The surface this nanobody covered on the carbon storage regulator of Zooshikella was mostly beta strand: the target's N-terminal segment and a neighboring patch of hydrophobic side chains edged by charged ones. Every gain, loss and lack of change described here is a computed estimate, as is every structure.

Target sequence: MLILTFRRSERAFINEHTILTFAEKDHQHNARITIKGPQLDFNQWLSIGDTLTLETLPLTIVLLERNSRHQTRIGFDAPDNIIILREKVYLRNRQKRMAA

Starting nanobody: QVQLQESGGGLVQPGGSLRLSCAASGFDEGDSLLNWVRQAPGEGREWVSSISASGDYTYYADSVKGRFTIARDNVKNTLYLLMDSLKSDDTAVYYCARDDRDDNSFSSKFRSWGQGTQVTVSS

Here is the predicted structure of the unmutated complex.
Amino acid sequence: MLILTFRRSERAFINEHTILTFAEKDHQHNARITIKGPQLDFNQWLSIGDTLTLETLPLTIVLLERNSRHQTRIGFDAPDNIIILREKVYLRNRQKRMAA
Amino acid sequence: QVQLQESGGGLVQPGGSLRLSCAASGFDEGDSLLNWVRQAPGEGREWVSSISASGDYTYYADSVKGRFTIARDNVKNTLYLLMDSLKSDDTAVYYCARDDRDDNSFSSKFRSWGQGTQVTVSS
Repeated sequence: MLILTFRRSERAFINEHTILTFAEKDHQHNARITIKGPQLDFNQWLSIGDTLTLETLPLTIVLLERNSRHQTRIGFDAPDNIIILREKVYLRNRQKRMAA
Repeated sequence: QVQLQESGGGLVQPGGSLRLSCAASGFDEGDSLLNWVRQAPGEGREWVSSISASGDYTYYADSVKGRFTIARDNVKNTLYLLMDSLKSDDTAVYYCARDDRDDNSFSSKFRSWGQGTQVTVSS
């Protein structure tokens, strides 16, 4: 399982066209997660230990514990052909391809 | 380098129980999770359960919630999976693995794999 730590509004790109965003966190450490893609539009509150499965990718995410009101951790479980990148890595890789 | 060795698999009847073990030398506590994953014949690997380095937080796939319990013994550096109410769908090779902590991760979902232990649930 790949683990990424997010601050509010930070994003991960999943196969370039699906974007996961950590939107906000409440006082009980529940996190609001949005996932937007060609056929996907999720906006849900998750509690620690909750899973969300996106069958079309496929991808399962799990909300992990993070003892901070400003950060969350998300675990990603998917086949090896599903590429998951932090936004900064995605944009860096895209810039390298365009410079060719 | 983390070295992982699974044991405790076997043949059981539906409704039976097993306890899997993983000897995990080179355990690093940081932000890592220790994981159980499984692979049924002809299928991809499926995440089953995870536990935090401290042992304070446990995570389960929906397919195993309420039936499986993950645990660790930090003195023995051993990871466990207690499997109850086993079903035929639980038949798989079970692996212990560490998560990928690299923020520059490209496609890898787990950093290390054990040899696996076969669990067969057959009526």

In the starting model, the binder's framework Trp47 lay against target Met1, Thr51, Val62 and Asp77, while Leu33 in CDR1 and Tyr59 in CDR2 both met target Leu64. CDR3 ran along the target's N-terminus. Numbering is sequential along each chain, with no antibody scheme applied. At each step, a script mutated the parent sequence, meaning the best design so far.

Step 1, S108Y, was predicted to be harmless. The CDR3 serine had only grazed target Leu2, whereas tyrosine rested against target Met1 and hydrogen-bonded to its backbone. The added contact brought no clear benefit, so the mutation was not kept.

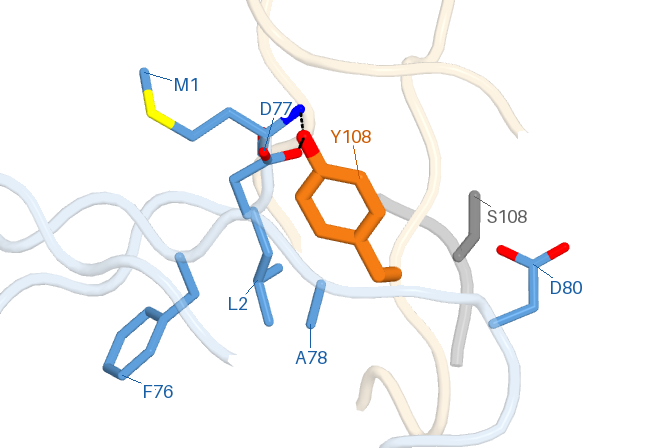
S108Y is shown near target Met1, Leu2 and Asp77, with the old side chain gray, the new one orange and target residues blue. These views use one predicted model apiece and draw its polar contacts as dashes; the discussion ignores those that don't recur across predictions.

Step 2, Y59V/D99V, was predicted to diminish binding sharply. Binder Tyr59 had covered target Gly49, Val62 and Leu64 and hydrogen-bonded to the Glu65 backbone, while binder Asp99 touched target Ile3. The variant could not be placed reliably. Valine lacks tyrosine's reach and hydroxyl, a plausible cause, although the two mutations were not separated.

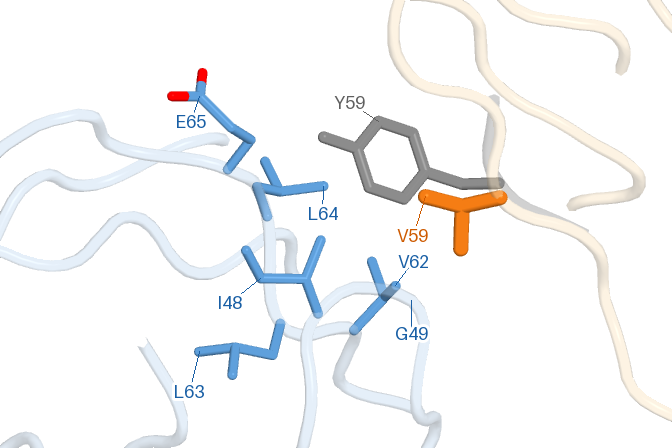
Y59V is overlaid on the earlier pose beside target Gly49, Val62, Leu64 and Glu65.

With D100I/S105L in step 3, predicted binding was essentially unchanged, and the parent sequence stayed. Like the aspartate, binder Ile100 made backbone hydrogen bonds with target Met1 and Ile3 and touched Leu2. Main-chain pairing can tolerate quite different side chains, which may explain the result. Binder position 105 gave up only a faint contact with target Leu85.

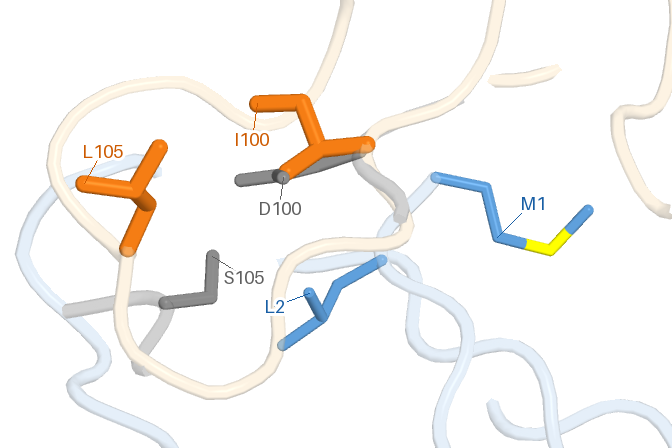
The D100I/S105L variant is shown with target Met1 and Leu2.

In step 4, Y59W/F110V badly underperformed in silico. The mutations replaced the binder tyrosine lying over target Val62 and Leu64 and the phenylalanine against target Met1, and no dependable model of the complex emerged. Tryptophan is bulkier than tyrosine and cannot put a hydrogen-bond donor in the same place, but either mutation could have contributed.

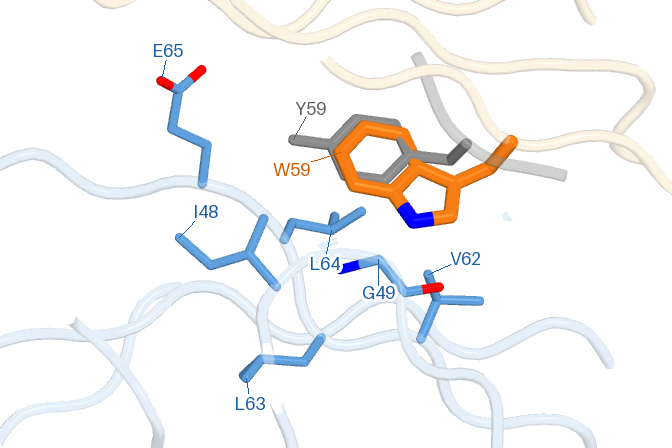
Y59W appears beside target Gly49, Val62, Leu64 and Glu65.

Step 5, S105W/F110A, was predicted to be harmful. Binder Trp105 settled against target Leu2 and Leu85, and binder Tyr57 picked up target Ile48, but Ala110 lost the phenylalanine's contact with target Met1. More hydrophobic contact at one site did not ensure a better design, and the cost cannot be assigned to either mutation alone.

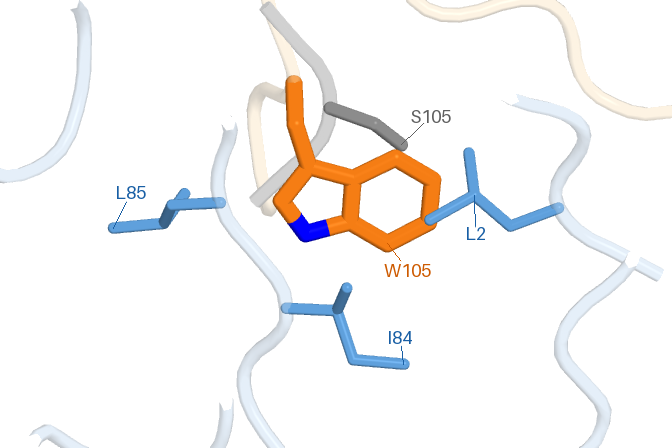
S105W is drawn with target Leu2, Ile84 and Leu85.

Predicted binding was greatly reduced by L33P/S105T in step 6. Binder Leu33 had bridged target Ile3 and Leu64, whereas Ser105 hardly reached the target. The variant's placement was uncertain. Proline seems the likelier culprit, since it shortens the hydrophobic side chain and constrains the backbone.

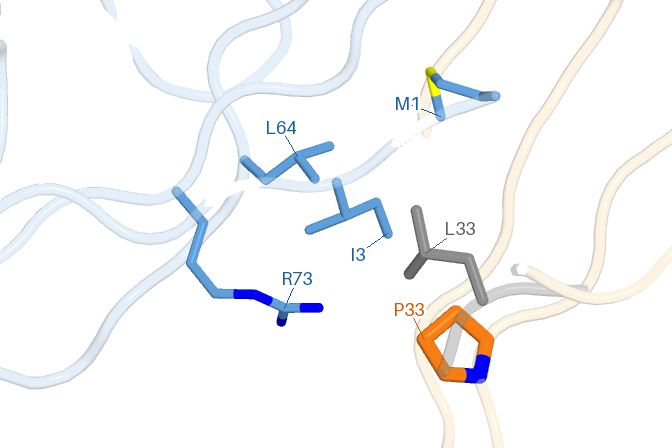
L33P is superimposed on the earlier pose near target Ile3, Leu64 and Arg73.

Step 7 combined Y59W/D103E and was predicted to be very harmful. Again there was no trustworthy pose. Binder Asp103 had made no lasting target contact, and glutamate preserved its charge. Since both variants containing Trp59 fared so poorly, the site over target Val62 and Leu64 probably needs more than just any aromatic ring.

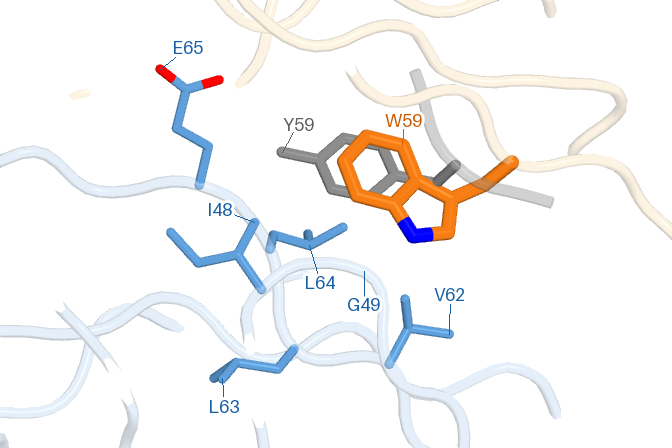
Y59W is shown among target Ile48, Val62, Leu64 and Glu65.

Step 8, N104D/F110Q, was predicted to boost binding, and this variant became the parent sequence. Binder Asn104 had brushed target Val89, and aspartate lightly touched both Val89 and Arg92 on the target helix. Binder Gln110 had no stable contact in place of the phenylalanine's with target Met1. A negative charge near arginine may have helped, but such sparse contacts do not really explain the gain or show which mutation supplied it.

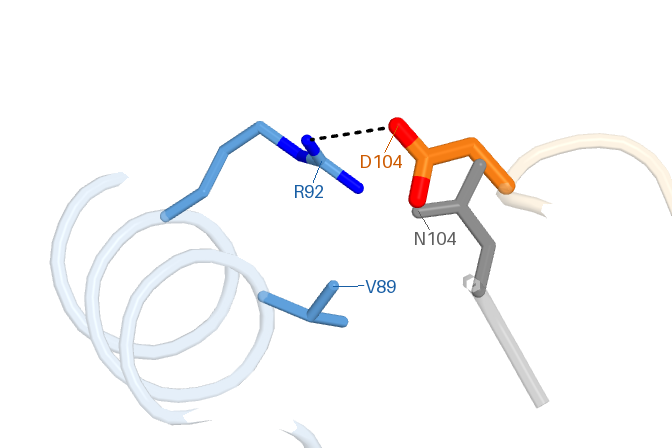
N104D is pictured with target Val89 and Arg92.

In step 9, L33R/K109Y was predicted to diminish binding severely. Binder Arg33 formed a salt bridge with target Glu65, but it abandoned leucine's hydrophobic contacts and brought a positive charge close to target Arg73. Binder position 109 moved from target Asp80 to Leu2.

Elsewhere, binder Asp31 lost its links to target Arg66 and Arg73, and binder Asp100 lost its backbone bond to target Met1, although binder Asp102 gained hydrogen bonds to target Thr5. Charge in a hydrophobic site is a reasonable suspect, but it was not tested alone.

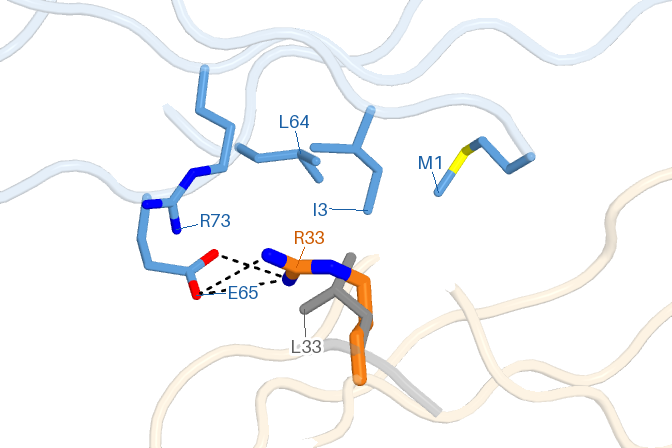
L33R is shown with target Ile3, Leu64, Glu65 and Arg73.

D99N/F106Y, in step 10, outperformed the parent sequence in silico and was carried forward. Binder Asn99 kept the contact with target Ile3, and Tyr106 leaned on target Leu85, where phenylalanine had found no steady partner. Binder Asp102 also gained packing and a hydrogen bond with target Thr5. Removing a charge beside isoleucine and engaging more of CDR3 could both have helped.

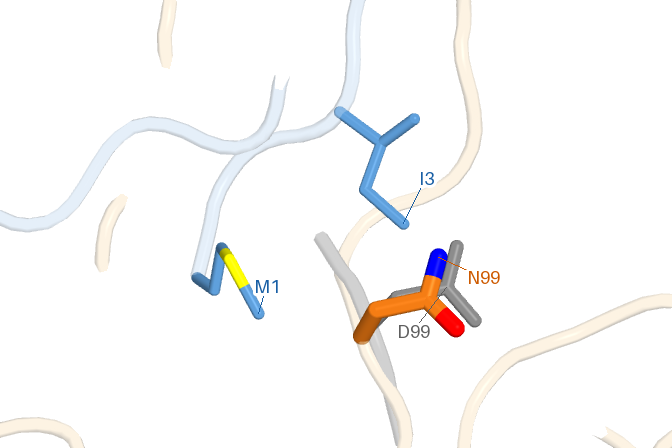
D99N appears next to target Met1 and Ile3.

Step 11, L33F, was predicted to be harmful. The ring retained leucine's contacts with target Ile3 and Leu64 and added Arg73, but the binder shifted. Its Tyr106 and Ser108 made backbone bonds with target Thr5 and Ile3, respectively, while its Asp102 let go of Thr5. The larger side chain may have fitted less comfortably despite the new contacts.

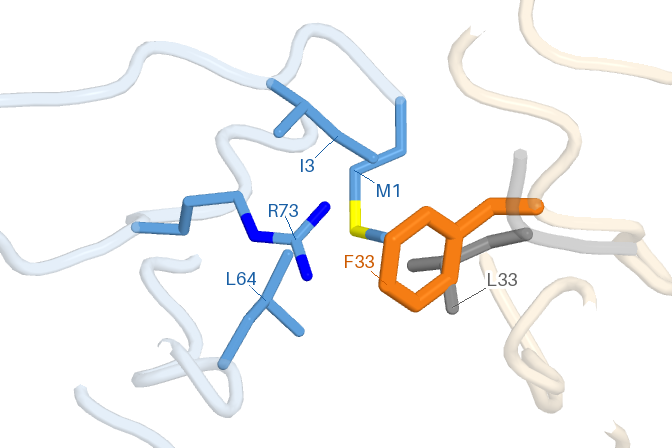
L33F is drawn beside target Ile3, Leu64 and Arg73.

Step 12 introduced Y59G/N99T, and predicted binding was much reduced. Glycine removed the entire side chain that had covered target Gly49, Val62 and Leu64, while threonine altered the binder residue next to target Ile3. With no reliable pose, the cause remains an inference, but the result matched the other pairs that replaced Tyr59.

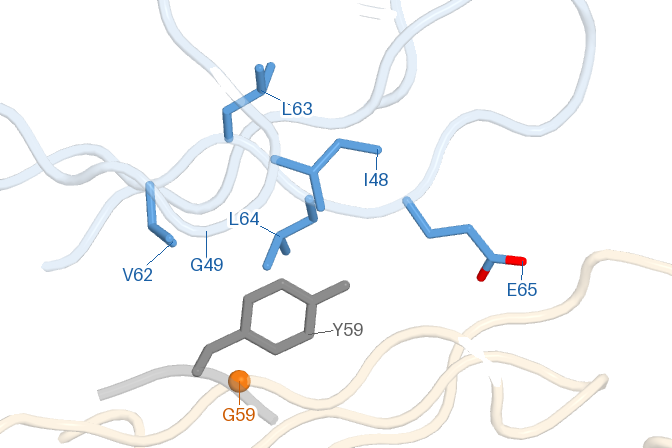
Y59G is shown with target Gly49, Val62, Leu64 and Glu65.

Q110Y in step 13 was predicted to be harmless, though it was not retained. Unlike glutamine in the parent sequence, tyrosine lay against target Met1 and hydrogen-bonded to its backbone. Binder Lys65 and Lys109 gained contacts with target Thr51 and Leu2, respectively, while binder Asp102 lost its packing against target Thr5. As in step 1, adding a tyrosine at the target's N-terminus gave no net advantage.

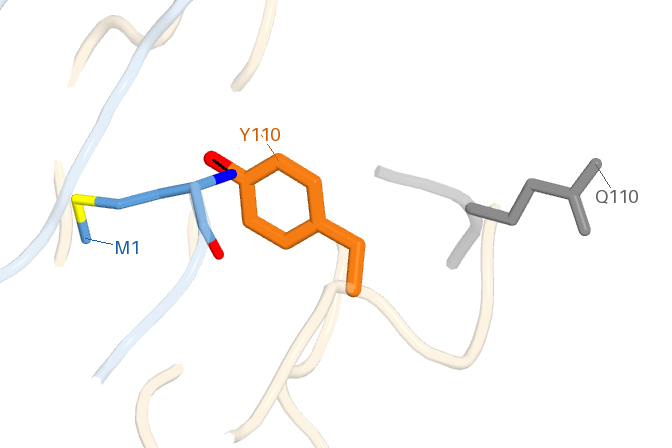
Q110Y is shown at target Met1, with the old binder laid onto the new pose.

Step 14, S107G, was predicted to be helpful and supplied the next parent sequence. Serine had skimmed target Leu2 and Ile84, and glycine only skimmed Ile3 and Leu4, but the pose changed around it. Binder Ser108 gained a backbone-to-backbone bond with target Ile3, binder Asp104 a backbone hydrogen bond with target Arg86, and binder Tyr106 a contact with target Val89. Binder Asp102 lost its packing against target Thr5. Glycine permits backbone angles that serine disfavors, so it may have let its CDR3 neighbors settle more closely.

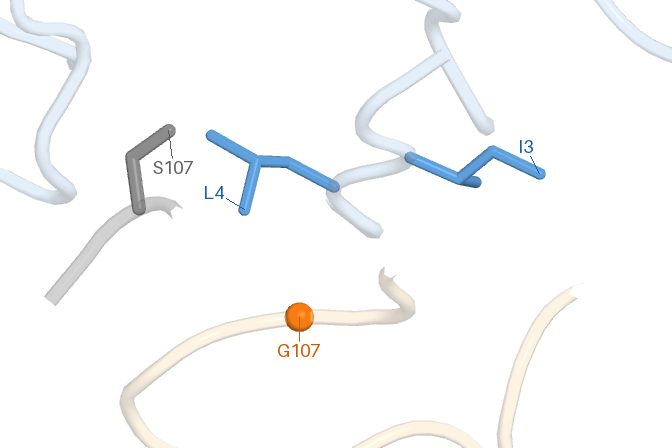
S107G is seen near target Ile3 and Leu4, with the old binder overlaid on the new pose.

Step 15 applied L33F to this parent sequence, and it underperformed in silico. Phenylalanine still touched target Ile3 and Leu64, but binder Asn99 lost its own contact with Ile3, suggesting crowding. Leucine had now been preferred in two backgrounds, with no second mutation to confuse the comparison.

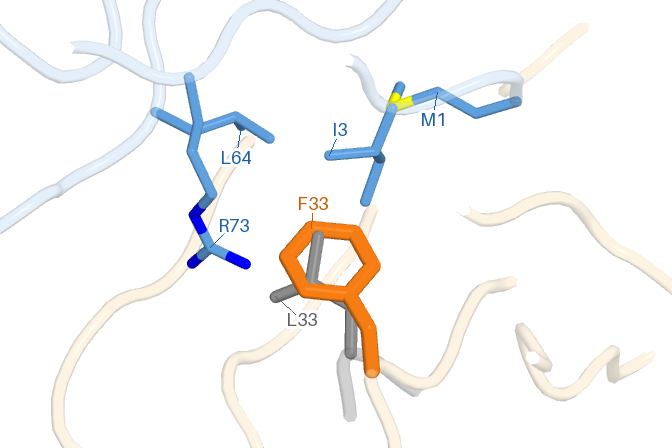
L33F appears with target Met1, Ile3 and Leu64.

In step 16, S50T/Y57R was predicted to diminish binding greatly. In CDR2, Thr50 made firmer contact with target Met1 than serine had, while Arg57 formed a salt bridge with target Glu65 but lost tyrosine's contact with Ile48. The binder shifted, separating its Tyr59 from target Val62 and its Tyr106 from target Val89, and breaking the backbone bond between its Ser108 and target Ile3. Those losses probably outweighed the local gains.

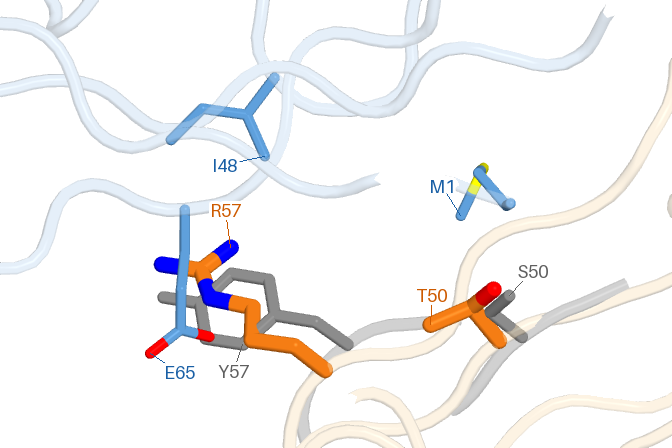
S50T/Y57R is drawn with target Met1, Ile48 and Glu65.

With Y57R alone in step 17, predicted binding was reduced, though less severely. Arginine kept contact with target Ile48 and Glu65 and formed a salt bridge with the latter, and binder Asp31 gained one with target Arg66. These contacts do not explain the decline. The comparison with step 16 suggests that S50T added harm, at least alongside Arg57.

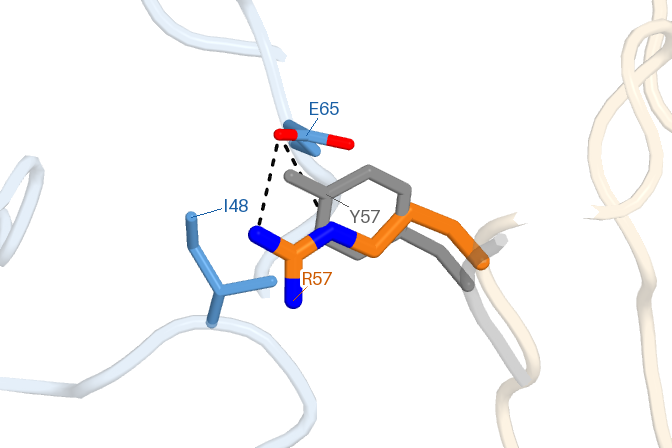
Y57R is shown beside target Ile48 and Glu65.

K109G in step 18 left predicted binding about the same and was not adopted. The binder lysine had only a glancing contact with target Leu2, and glycine was similarly marginal near Met1 and Leu2. This side chain appeared to contribute little in the current pose.

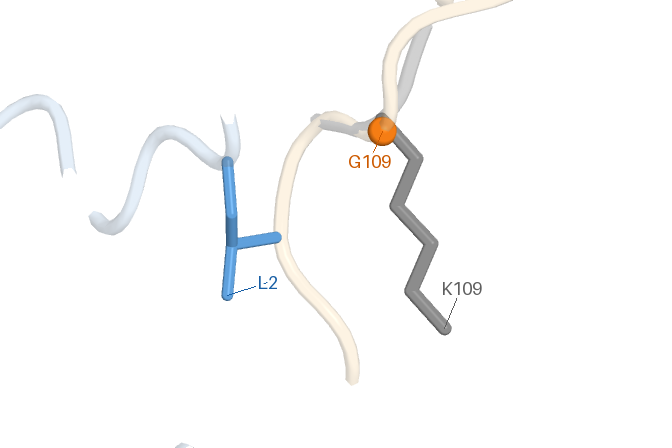
K109G is pictured near target Leu2.

Step 19, N99S/D104E, was predicted to be harmful. Binder Ser99 still touched target Ile3 but lacked asparagine's hydrogen bond to the Met1 backbone. Binder Asp104 had made a backbone bond with target Arg86 and a salt bridge with Lys88, whereas glutamate merely brushed Val89 and Arg92.

The pose shifted, costing binder Ser108 and Gln110 their hydrogen bonds to the target's N-terminal segment, although binder Asp31 and Asp100 regained contacts. Side-chain length may matter at both mutated positions, but their effects were not separated.

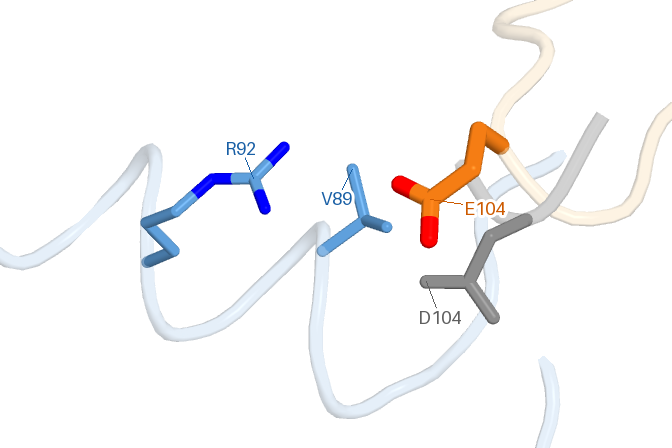
D104E is shown near target Val89 and Arg92, with the old binder laid onto the new pose.

The best design was the one from step 14. It carried D99N/N104D/F106Y/S107G/F110Q, its predicted binding was greatly improved over the start, and its interface was modelled with confidence.

Final sequence: QVQLQESGGGLVQPGGSLRLSCAASGFDEGDSLLNWVRQAPGEGREWVSSISASGDYTYYADSVKGRFTIARDNVKNTLYLLMDSLKSDDTAVYYCARNDRDDDSYGSKQRSWGQGTQVTVSS

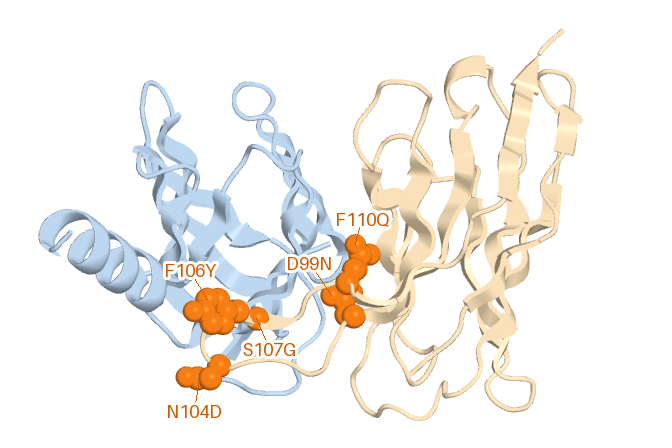
The whole final complex is shown with the target pale blue, the binder pale orange and the side chains that differ from the start as orange spheres.

For this target, the predictions favor a preserved hydrophobic center: binder Leu33 against target Ile3 and Leu64, and binder Tyr59 over target Gly49, Val62 and Leu64, with a hydrogen bond to the Glu65 backbone. Tyrosine is also preferred to arginine at binder position 57, beside target Ile48 and Glu65. Framework Trp47 and Asp62, both contacting target Thr51, belong to this interface too, although neither was mutated.

In CDR3, they favor polar side chains and backbone pairing along the target's N-terminal segment. In the final model, binder Asn99 and Gln110 hydrogen-bonded to the target Met1 backbone, binder Ser108 paired with target Ile3, and binder Asp102 bonded to target Thr5. Toward the helix, binder Asp104 met target Arg86 and Lys88, and binder Tyr106 met target Val89 and Arg92. Glycine at binder position 107 was the only improvement isolated as a single mutation, while positions 100, 108 and 109 tolerated at least one very different side chain.

The predictions argue against extra bulk at binder position 33 and, on the evidence of paired mutations, against proline or arginine there and against replacing Tyr59. They also give no support to chasing target Glu65 with arginine, since every variant that formed that salt bridge underperformed in silico.